Q: The target is a bacterial HMA domain-containing protein.

Target sequence: MDENCHIEPAQKNATVEERQTMDTVVLTVWGMGCPNCAARVRNSLLSLYGVIEAYVDHVFGMAQVVFNPELATVEALLLAVARAGNDGRHEYGAQLLR

Starting nanobody, numbered sequentially: EVQLVESGGGLVQPGGSLRLSCAASGYDSNFDIMGWYRQAPGKGREFVAAISRDGNAGYADSVKGRFTISRDNSKNTVYLQMNSLRAEDTAVYYCAAFKIGPPLQGYWGQGTQVTVSS

A model of the two together, with the target as the first chain:
């Protein structure tokens, strides 16, 4: 029986500006215990202007983020992961790996 | 087919050290990222450490300063040096390896037991 709050996956269509320069990073992400946690983190990353795609896996504790480094910094990506836990019930952290 | 084989687990006293190894083999076993995870009884699996092919490493806060991850790319092998071991480090430790791509594709080893007990 699944009693977890369902998190709807966000949809994002990147703008022309966002797509002009693209880089990919891999972050380690901790504090995710279920698929809804992965959806929270993914949605937070996609909410940043400059993020084009985000792939988050709670089993591996990793996020692969495609983004425009002229519009978003790695520090902003790490902060976006942390902010996904600002619901008062979750604490997430991240670190740049590649 | 990819295989990950862990070794080096065992029983150790608090304050002791262990070194874990994991060799990757099989076709196309040159992984972008290798790492270690652990699962204690009654808990979910948690990230311990990971290292990129270029040697950039990330650690869980609970192990920083005590554990060191390294890799030998010529042997497709990742290592975890675990020092100053504590009872709370007791867990099954799993090797993991990853290929970057949409999506990230990951592989697990079968795990090796580490027990820290006086």
């Amino acid at each position: 029986m699944d009693e977890n709050c369902h998190i709807e996956p966000a949809q994002k269509n990147a703008t022309v500006e966002e797509r002009q320069t693209m880089d990919t990073v891999v972050l380690t992400v901790w504090g995710m215990g279920c698929p809804n946690c992965a959806a929270r983190v993914r949605n937070s990353l996609l909410s940043l202007y400059g993020v084009i795609e985000a792939y988050v896996d709670h089993v591996f504790g990793m996020a692969q983020v495609v983004f425009n480094p002229e519009l978003a910094t790695v520090e902003a990506l790490l902060l976006a992961v942390a902010r996904a836990g600002n619901d008062g019930r979750h604490e997430y952290g991240a670190q740049l790996l590649r | 087919e990819v295989q990950l084989v862990e070794s080096g687990g065992g029983l150790v006293q608090p304050g002791g050290s262990l070194r874990l190894s994991c060799a990757a083999s099989g076709y196309d076993s040159n992984f972008d990222i290798m790492g270690w995870y652990r699962q204690a009884p009654g808990k979910g699996r948690e990230f311990v450490a990971a290292i990129s092919r270029d040697g950039n490493a990330g650690y869980a806060d609970s192990v920083k300063g005590r554990f060191t991850i390294s890799r030998d790319n010529s042997k497709n092998t990742v290592y975890l040096q675990m020092n100053s071991l504590r009872a709370e480090d007791t867990a099954v430790y799993y090797c993991a390896a990853f290929k970057i791509g949409p999506p990230l594709q990951g592989y697990w080893g079968q795990g090796t037991q580490v027990t820290v007990s006086s």

All structures and binding outcomes here are computer predictions, not measurements.

What do F98D, I100T and P102L do in the nanobody's CDR3?

A: Computed binding drops sharply. In the parent, F98 lies against the target's F60 and M62, I100 against V26, and P102 against Y55. The variant has no reliable pose. Putting charged and polar groups on greasy partners may be costly, but the three changes cannot be separated.

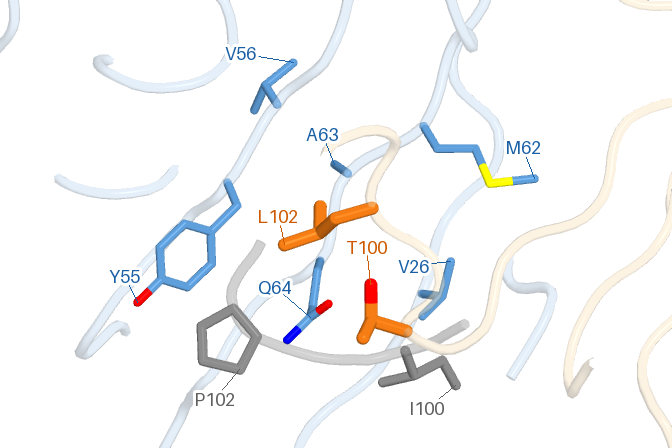
P102L and I100T laid onto the parent's pose near target V26, Y55 and Q64, with old side chains gray, new ones orange and target residues blue. These views use one predicted model apiece and draw its polar contacts as dashes; the text goes by what most predictions agree on, which may be fewer bonds.

Q: What about S52I and N56W in CDR2, with G101H in CDR3?

A: Computed binding goes down. The parent's S52 rests on target R98, N56 grazes L97 and R98, and the G101 backbone hydrogen-bonds to Q64. All three replacements are bulkier, so crowding is plausible, though the pose is too uncertain to show it.

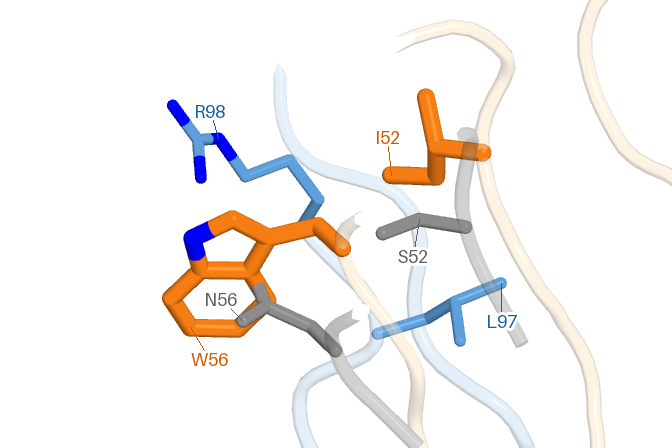
S52I and N56W beside target L97 and R98.

Q: How does a design with A50P, N56Y and Y107F fare?

A: It lowers computed binding. In CDR2, P50 keeps alanine's contact with target L97 and adds T28 and M62, while Y56 only brushes L97. CDR3 position 107 makes no lasting contact either way, and framework F47 gains target W30. These contacts do not explain the decline.

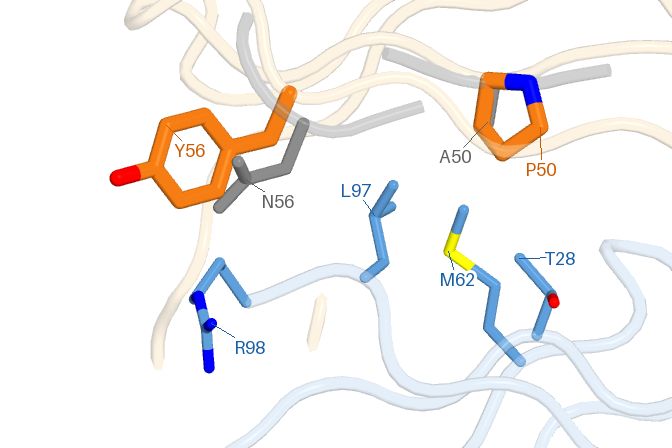
A50P and N56Y near target T28, M62, L97 and R98.

Q: And N56D, F98V and L104N?

A: Computed binding falls steeply, with no trustworthy pose. N56 has little contact to lose, but the parent's F98 and CDR3 residue L104 both press on target M62. Shrinking one and making the other polar probably weakens that hydrophobic patch.

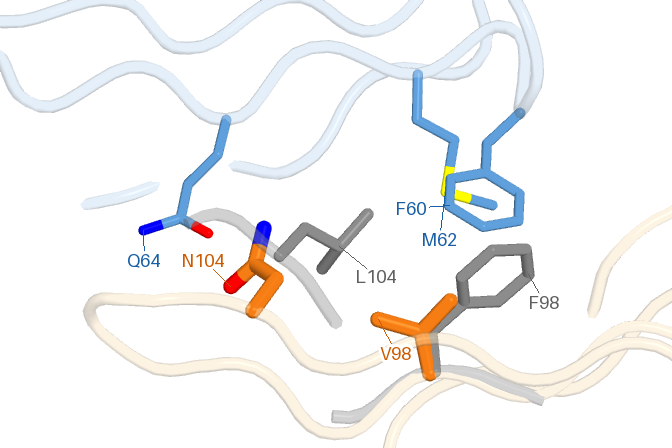
L104N and F98V laid onto the parent's pose near target F60, M62 and Q64.

Q: What does I100L do alone?

A: Computed binding goes up, and this design becomes the parent. Isoleucine sits on target V26, whereas leucine reaches R98. The binder's I33 also gains R98, and L104 gains V26 and Q64, although G101 loses its hydrogen bond to Q64. Leucine is similarly greasy but branches farther from the backbone, which may let its neighbors settle more closely.

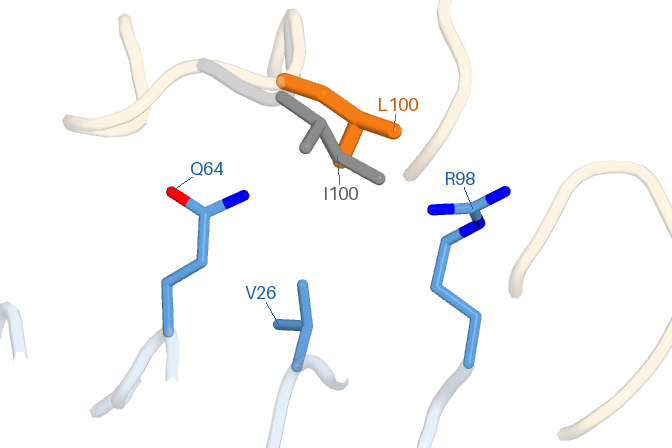
I100L among target V26, Q64 and R98.

Q: What happens with S52T?

A: Computed binding holds about level, so the parent stays. Serine now only skims target L97 and R98, while threonine, with its extra methyl, packs against L97. Elsewhere, gains and losses may cancel: G101 recovers its hydrogen bond to target Q64, for example, but the A57 backbone loses one to Q95.

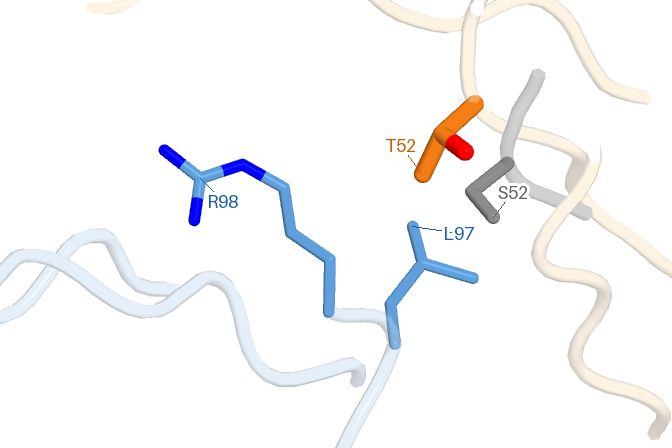
S52T beside target L97 and R98.

Q: How about I33V in CDR1, with A57D and Y59R in CDR2?

A: Down goes computed binding. I33 spans target V26, L97 and R98, but the shorter valine reaches only L97. D57 lacks alanine's backbone hydrogen bond to Q95, and R59 just brushes Q95, where tyrosine has no steady contact. L104 also loses target V26 and F60. Thinner hydrophobic packing is one possible cause.

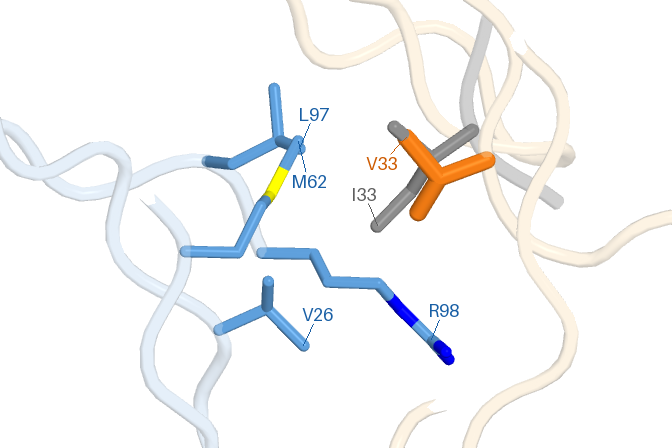
I33V near target V26, M62, L97 and R98.

Q: What comes of A50K, G58R and L104Y?

A: There is a large fall in computed binding, and no dependable pose. The parent's small CDR2 residues A50 and G58 both lie close to target L97, while L104 nestles among V26, F60, M62 and Q64. Two long, charged side chains and an aromatic ring may simply not fit there.

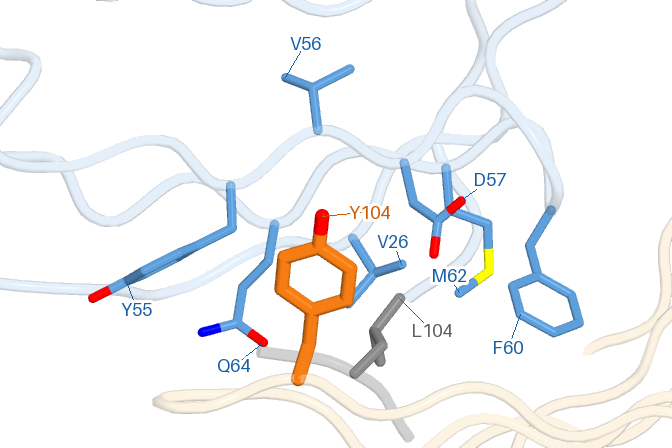
L104Y near target V26, F60, M62 and Q64.

Q: And A50Y, G58R and L100I?

A: Computed binding goes far down, again without a reliable pose. Restoring isoleucine undoes the favorable leucine, which contacts target R98. Tyrosine and arginine also add bulk where A50 and G58 lightly touch target L97, so crowding may contribute.

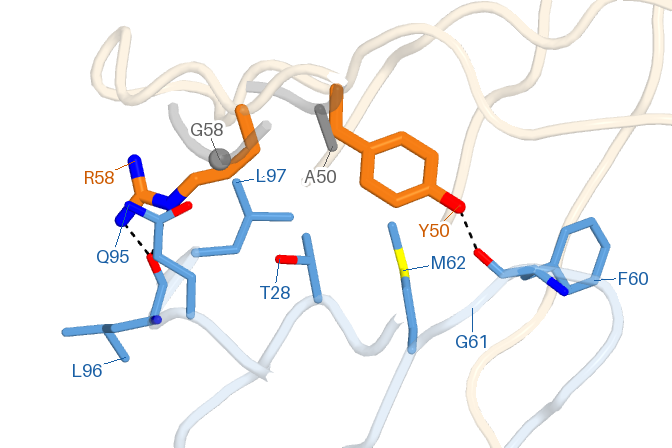
A50Y and G58R near target T28, M62, Q95 and L97.

Q: What do I33M, N56G and F98M do together?

A: They bring computed binding down. M33 keeps target L97 but loses isoleucine's V26 and R98, and G56 only grazes L97, which asparagine packs against in this parent. M98 retains both F60 and M62. The losses suggest positions 33 and 56 matter here, though neither change is isolated.

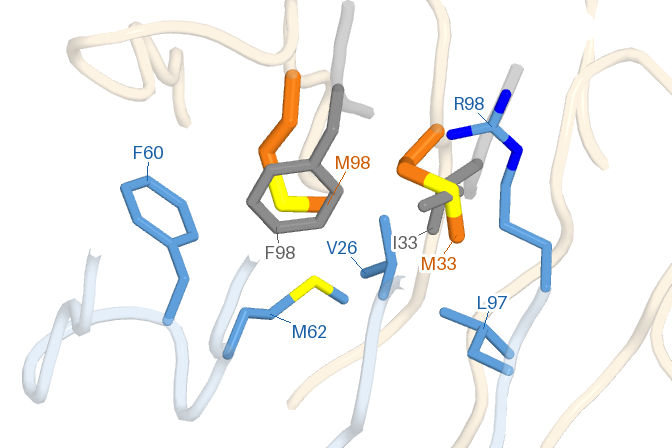
I33M and F98M near target V26, F60, M62 and L97.

Q: What about S52G by itself?

A: Computed binding declines. Serine's light touch on target L97 and R98 shrinks to L97 alone. Farther away, A57 loses its hydrogen bond to Q95, and L104 loses V26 and F60. Since threonine is tolerated, a small side chain may help hold CDR2 in shape where glycine loosens it.

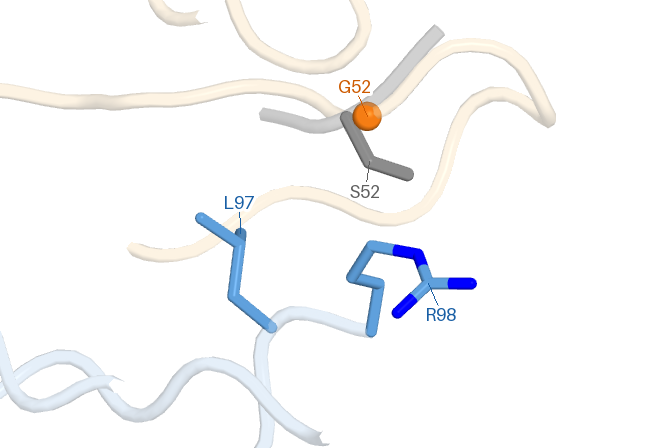
S52G beside target L97 and R98.

Q: And S52G combined with L100R and L104M?

A: This time computed binding plunges. G52 has no steady contact, R100 trades target R98 for Q64, and M104 keeps only Q64 of leucine's four partners. S52G is already unfavorable alone, and giving up packing on V26, F60 and M62 probably deepens the loss.

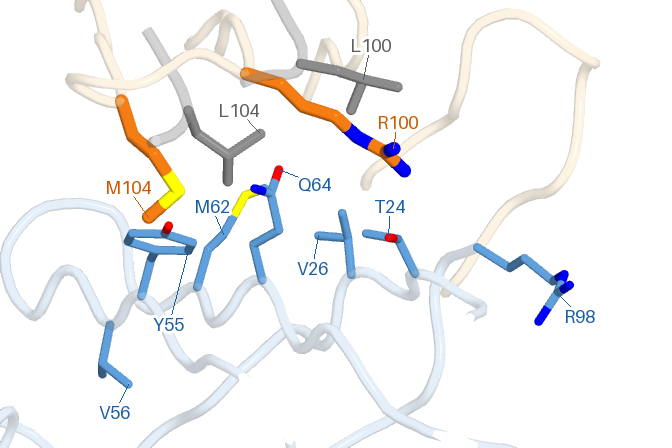
L104M and L100R near target V26, M62, Q64 and R98.

Q: How does L100Y fare?

A: It sends computed binding down. In place of leucine's contact with target R98, tyrosine lies on T24 and V26 and hydrogen-bonds to the T24 backbone. Meanwhile, the binder's L104 loses F60 and Q64. The ring seems to gain its contacts at a neighbor's expense.

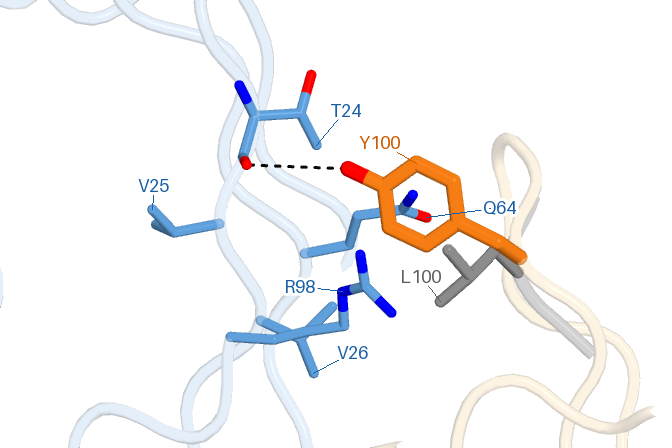
L100Y near target T24, V26 and R98.

Q: What does L104K do?

A: Computed binding drops heavily, and the pose becomes uncertain. Leucine fills a largely hydrophobic site formed by target V26, F60, M62 and Q64. Lysine would bring a charge into it, likely at the cost of shedding water.

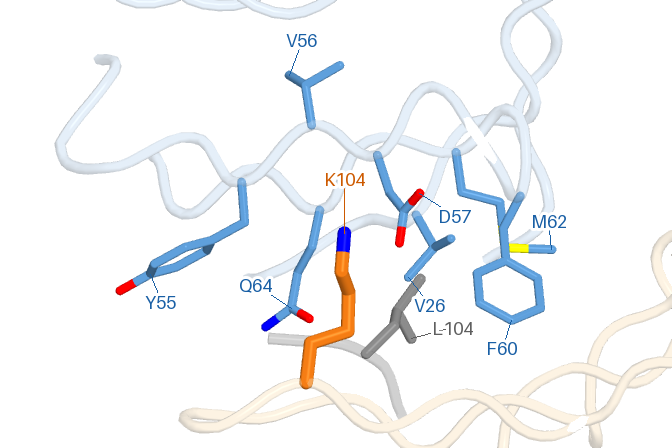
L104K near target V26, F60, M62 and Q64.

Q: What about A57L, F98Y and P102D?

A: The result is much lower computed binding, with no pose to trust. In the parent, the A57 backbone bonds to target Q95, F98 covers F60 and M62, and P102 rests on Y55. A hydroxyl on the greasy patch or a charge against Y55 could be unfavorable, but the cause is unresolved.

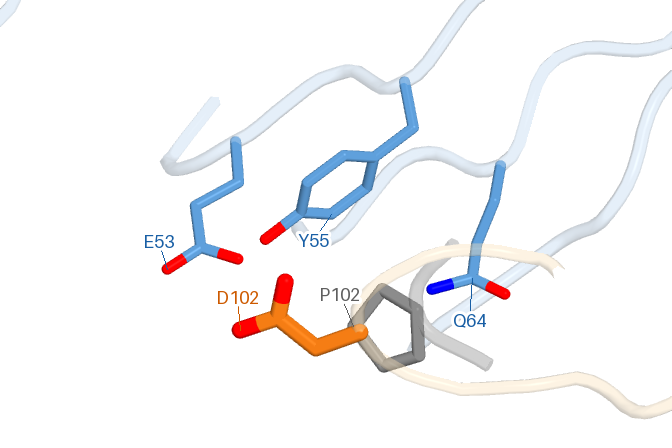
P102D near target E53, Y55 and Q64.

Q: And L104I?

A: Computed binding goes down. Isoleucine only skims target M62 and Q64, whereas leucine packs on both, as well as V26 and F60. The binder's I33 picks up M62, but A57 loses its bond to Q95. Because the two isomers are similarly hydrophobic, shape appears to matter at 104 too.

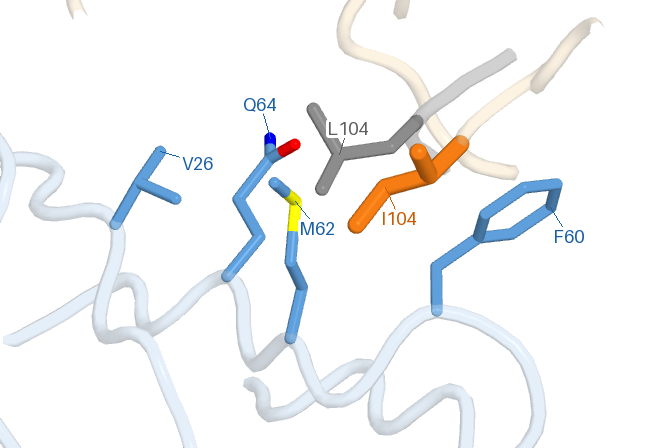
L104I near target V26, F60, M62 and Q64.

Q: What happens with N56S, A57T and G58A in CDR2?

A: Computed binding rises, and all three carry into the new parent. A58 packs on target Q95 and L97, which glycine only grazes. S56 touches L97 more lightly than asparagine, and T57 brushes L96 and L97 without the backbone bond to Q95. L100 moves from target R98 to V26 and Q64. Alanine's methyl may fill a small gap, though no single change can take the credit.

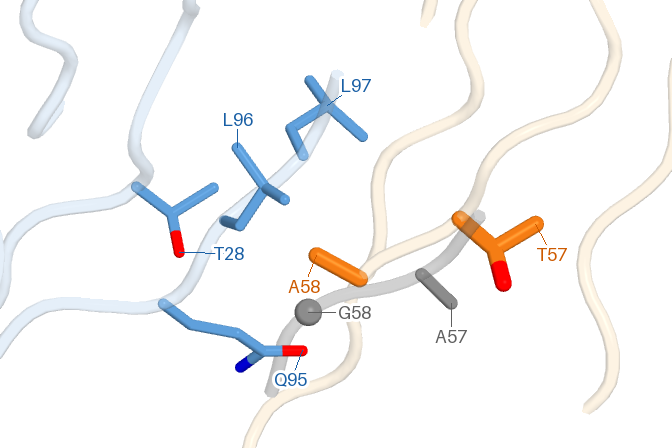
G58A and A57T near target T28, Q95, L96 and L97.

Q: How about F98I, P102G and P103G in CDR3?

A: Up goes computed binding, and these changes are kept. I98 holds phenylalanine's contacts with target F60 and M62. G102 only grazes Y55, where proline packs, and G103 brushes Y55 and Q64, where proline has no steady contact. L104 swaps Q64 for Y55, I33 gains M62 and framework W108 gains V59, while G101 loses its bond to Q64. A more flexible loop may seat its hydrophobic residues better, but the contributions are not separable.

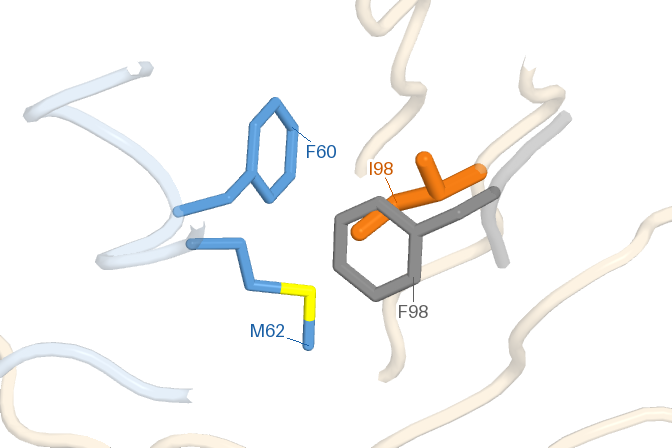
F98I against target F60 and M62.

Q: Which design is best overall?

A: The one carrying N56S, A57T, G58A, F98I, I100L, P102G and P103G. Its computed binding is far above the starting design's, and its interface is predicted with confidence.

Final sequence: EVQLVESGGGLVQPGGSLRLSCAASGYDSNFDIMGWYRQAPGKGREFVAAISRDGSTAYADSVKGRFTISRDNSKNTVYLQMNSLRAEDTAVYYCAAIKLGGGLQGYWGQGTQVTVSS

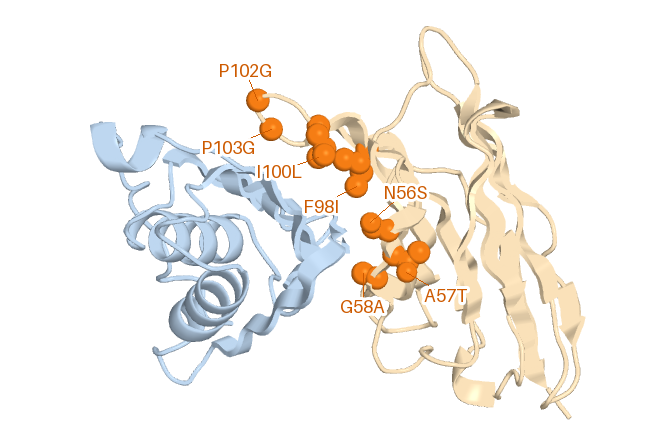
The final complex, with the target pale blue, the binder pale orange and side chains that differ from the start as orange spheres.

Q: What does this target want from a binder?

A: The predictions favor hydrophobic cover over the target's V26, M62 and L97 strand residues and its F60 loop. The binder's I33 bridges the first three. Y37, A96, I98 and W108 surround F60, with Y37 also hydrogen-bonding to its backbone, and F47 rests on target T28. Position 98 suits a nonpolar residue, phenylalanine or, alongside the two new glycines, isoleucine.

Leucine is the clearest preference at both 100 and 104, where even isoleucine lowers computed binding. In the final design, L100 contacts target V26 and Q64, and L104 contacts Y55 and M62.

Along the target's Q95 to R98 stretch, the predictions favor small CDR2 side chains: alanine at 50 and 58, serine or threonine at 52, and serine at 56. The Y59 backbone adds a hydrogen bond to Q95.

They disfavor lysine at 104, tyrosine at 100 and glycine at 52. Bulky or charged CDR2 replacements and polar groups at 98 also look unfavorable, though that evidence comes only from combined changes.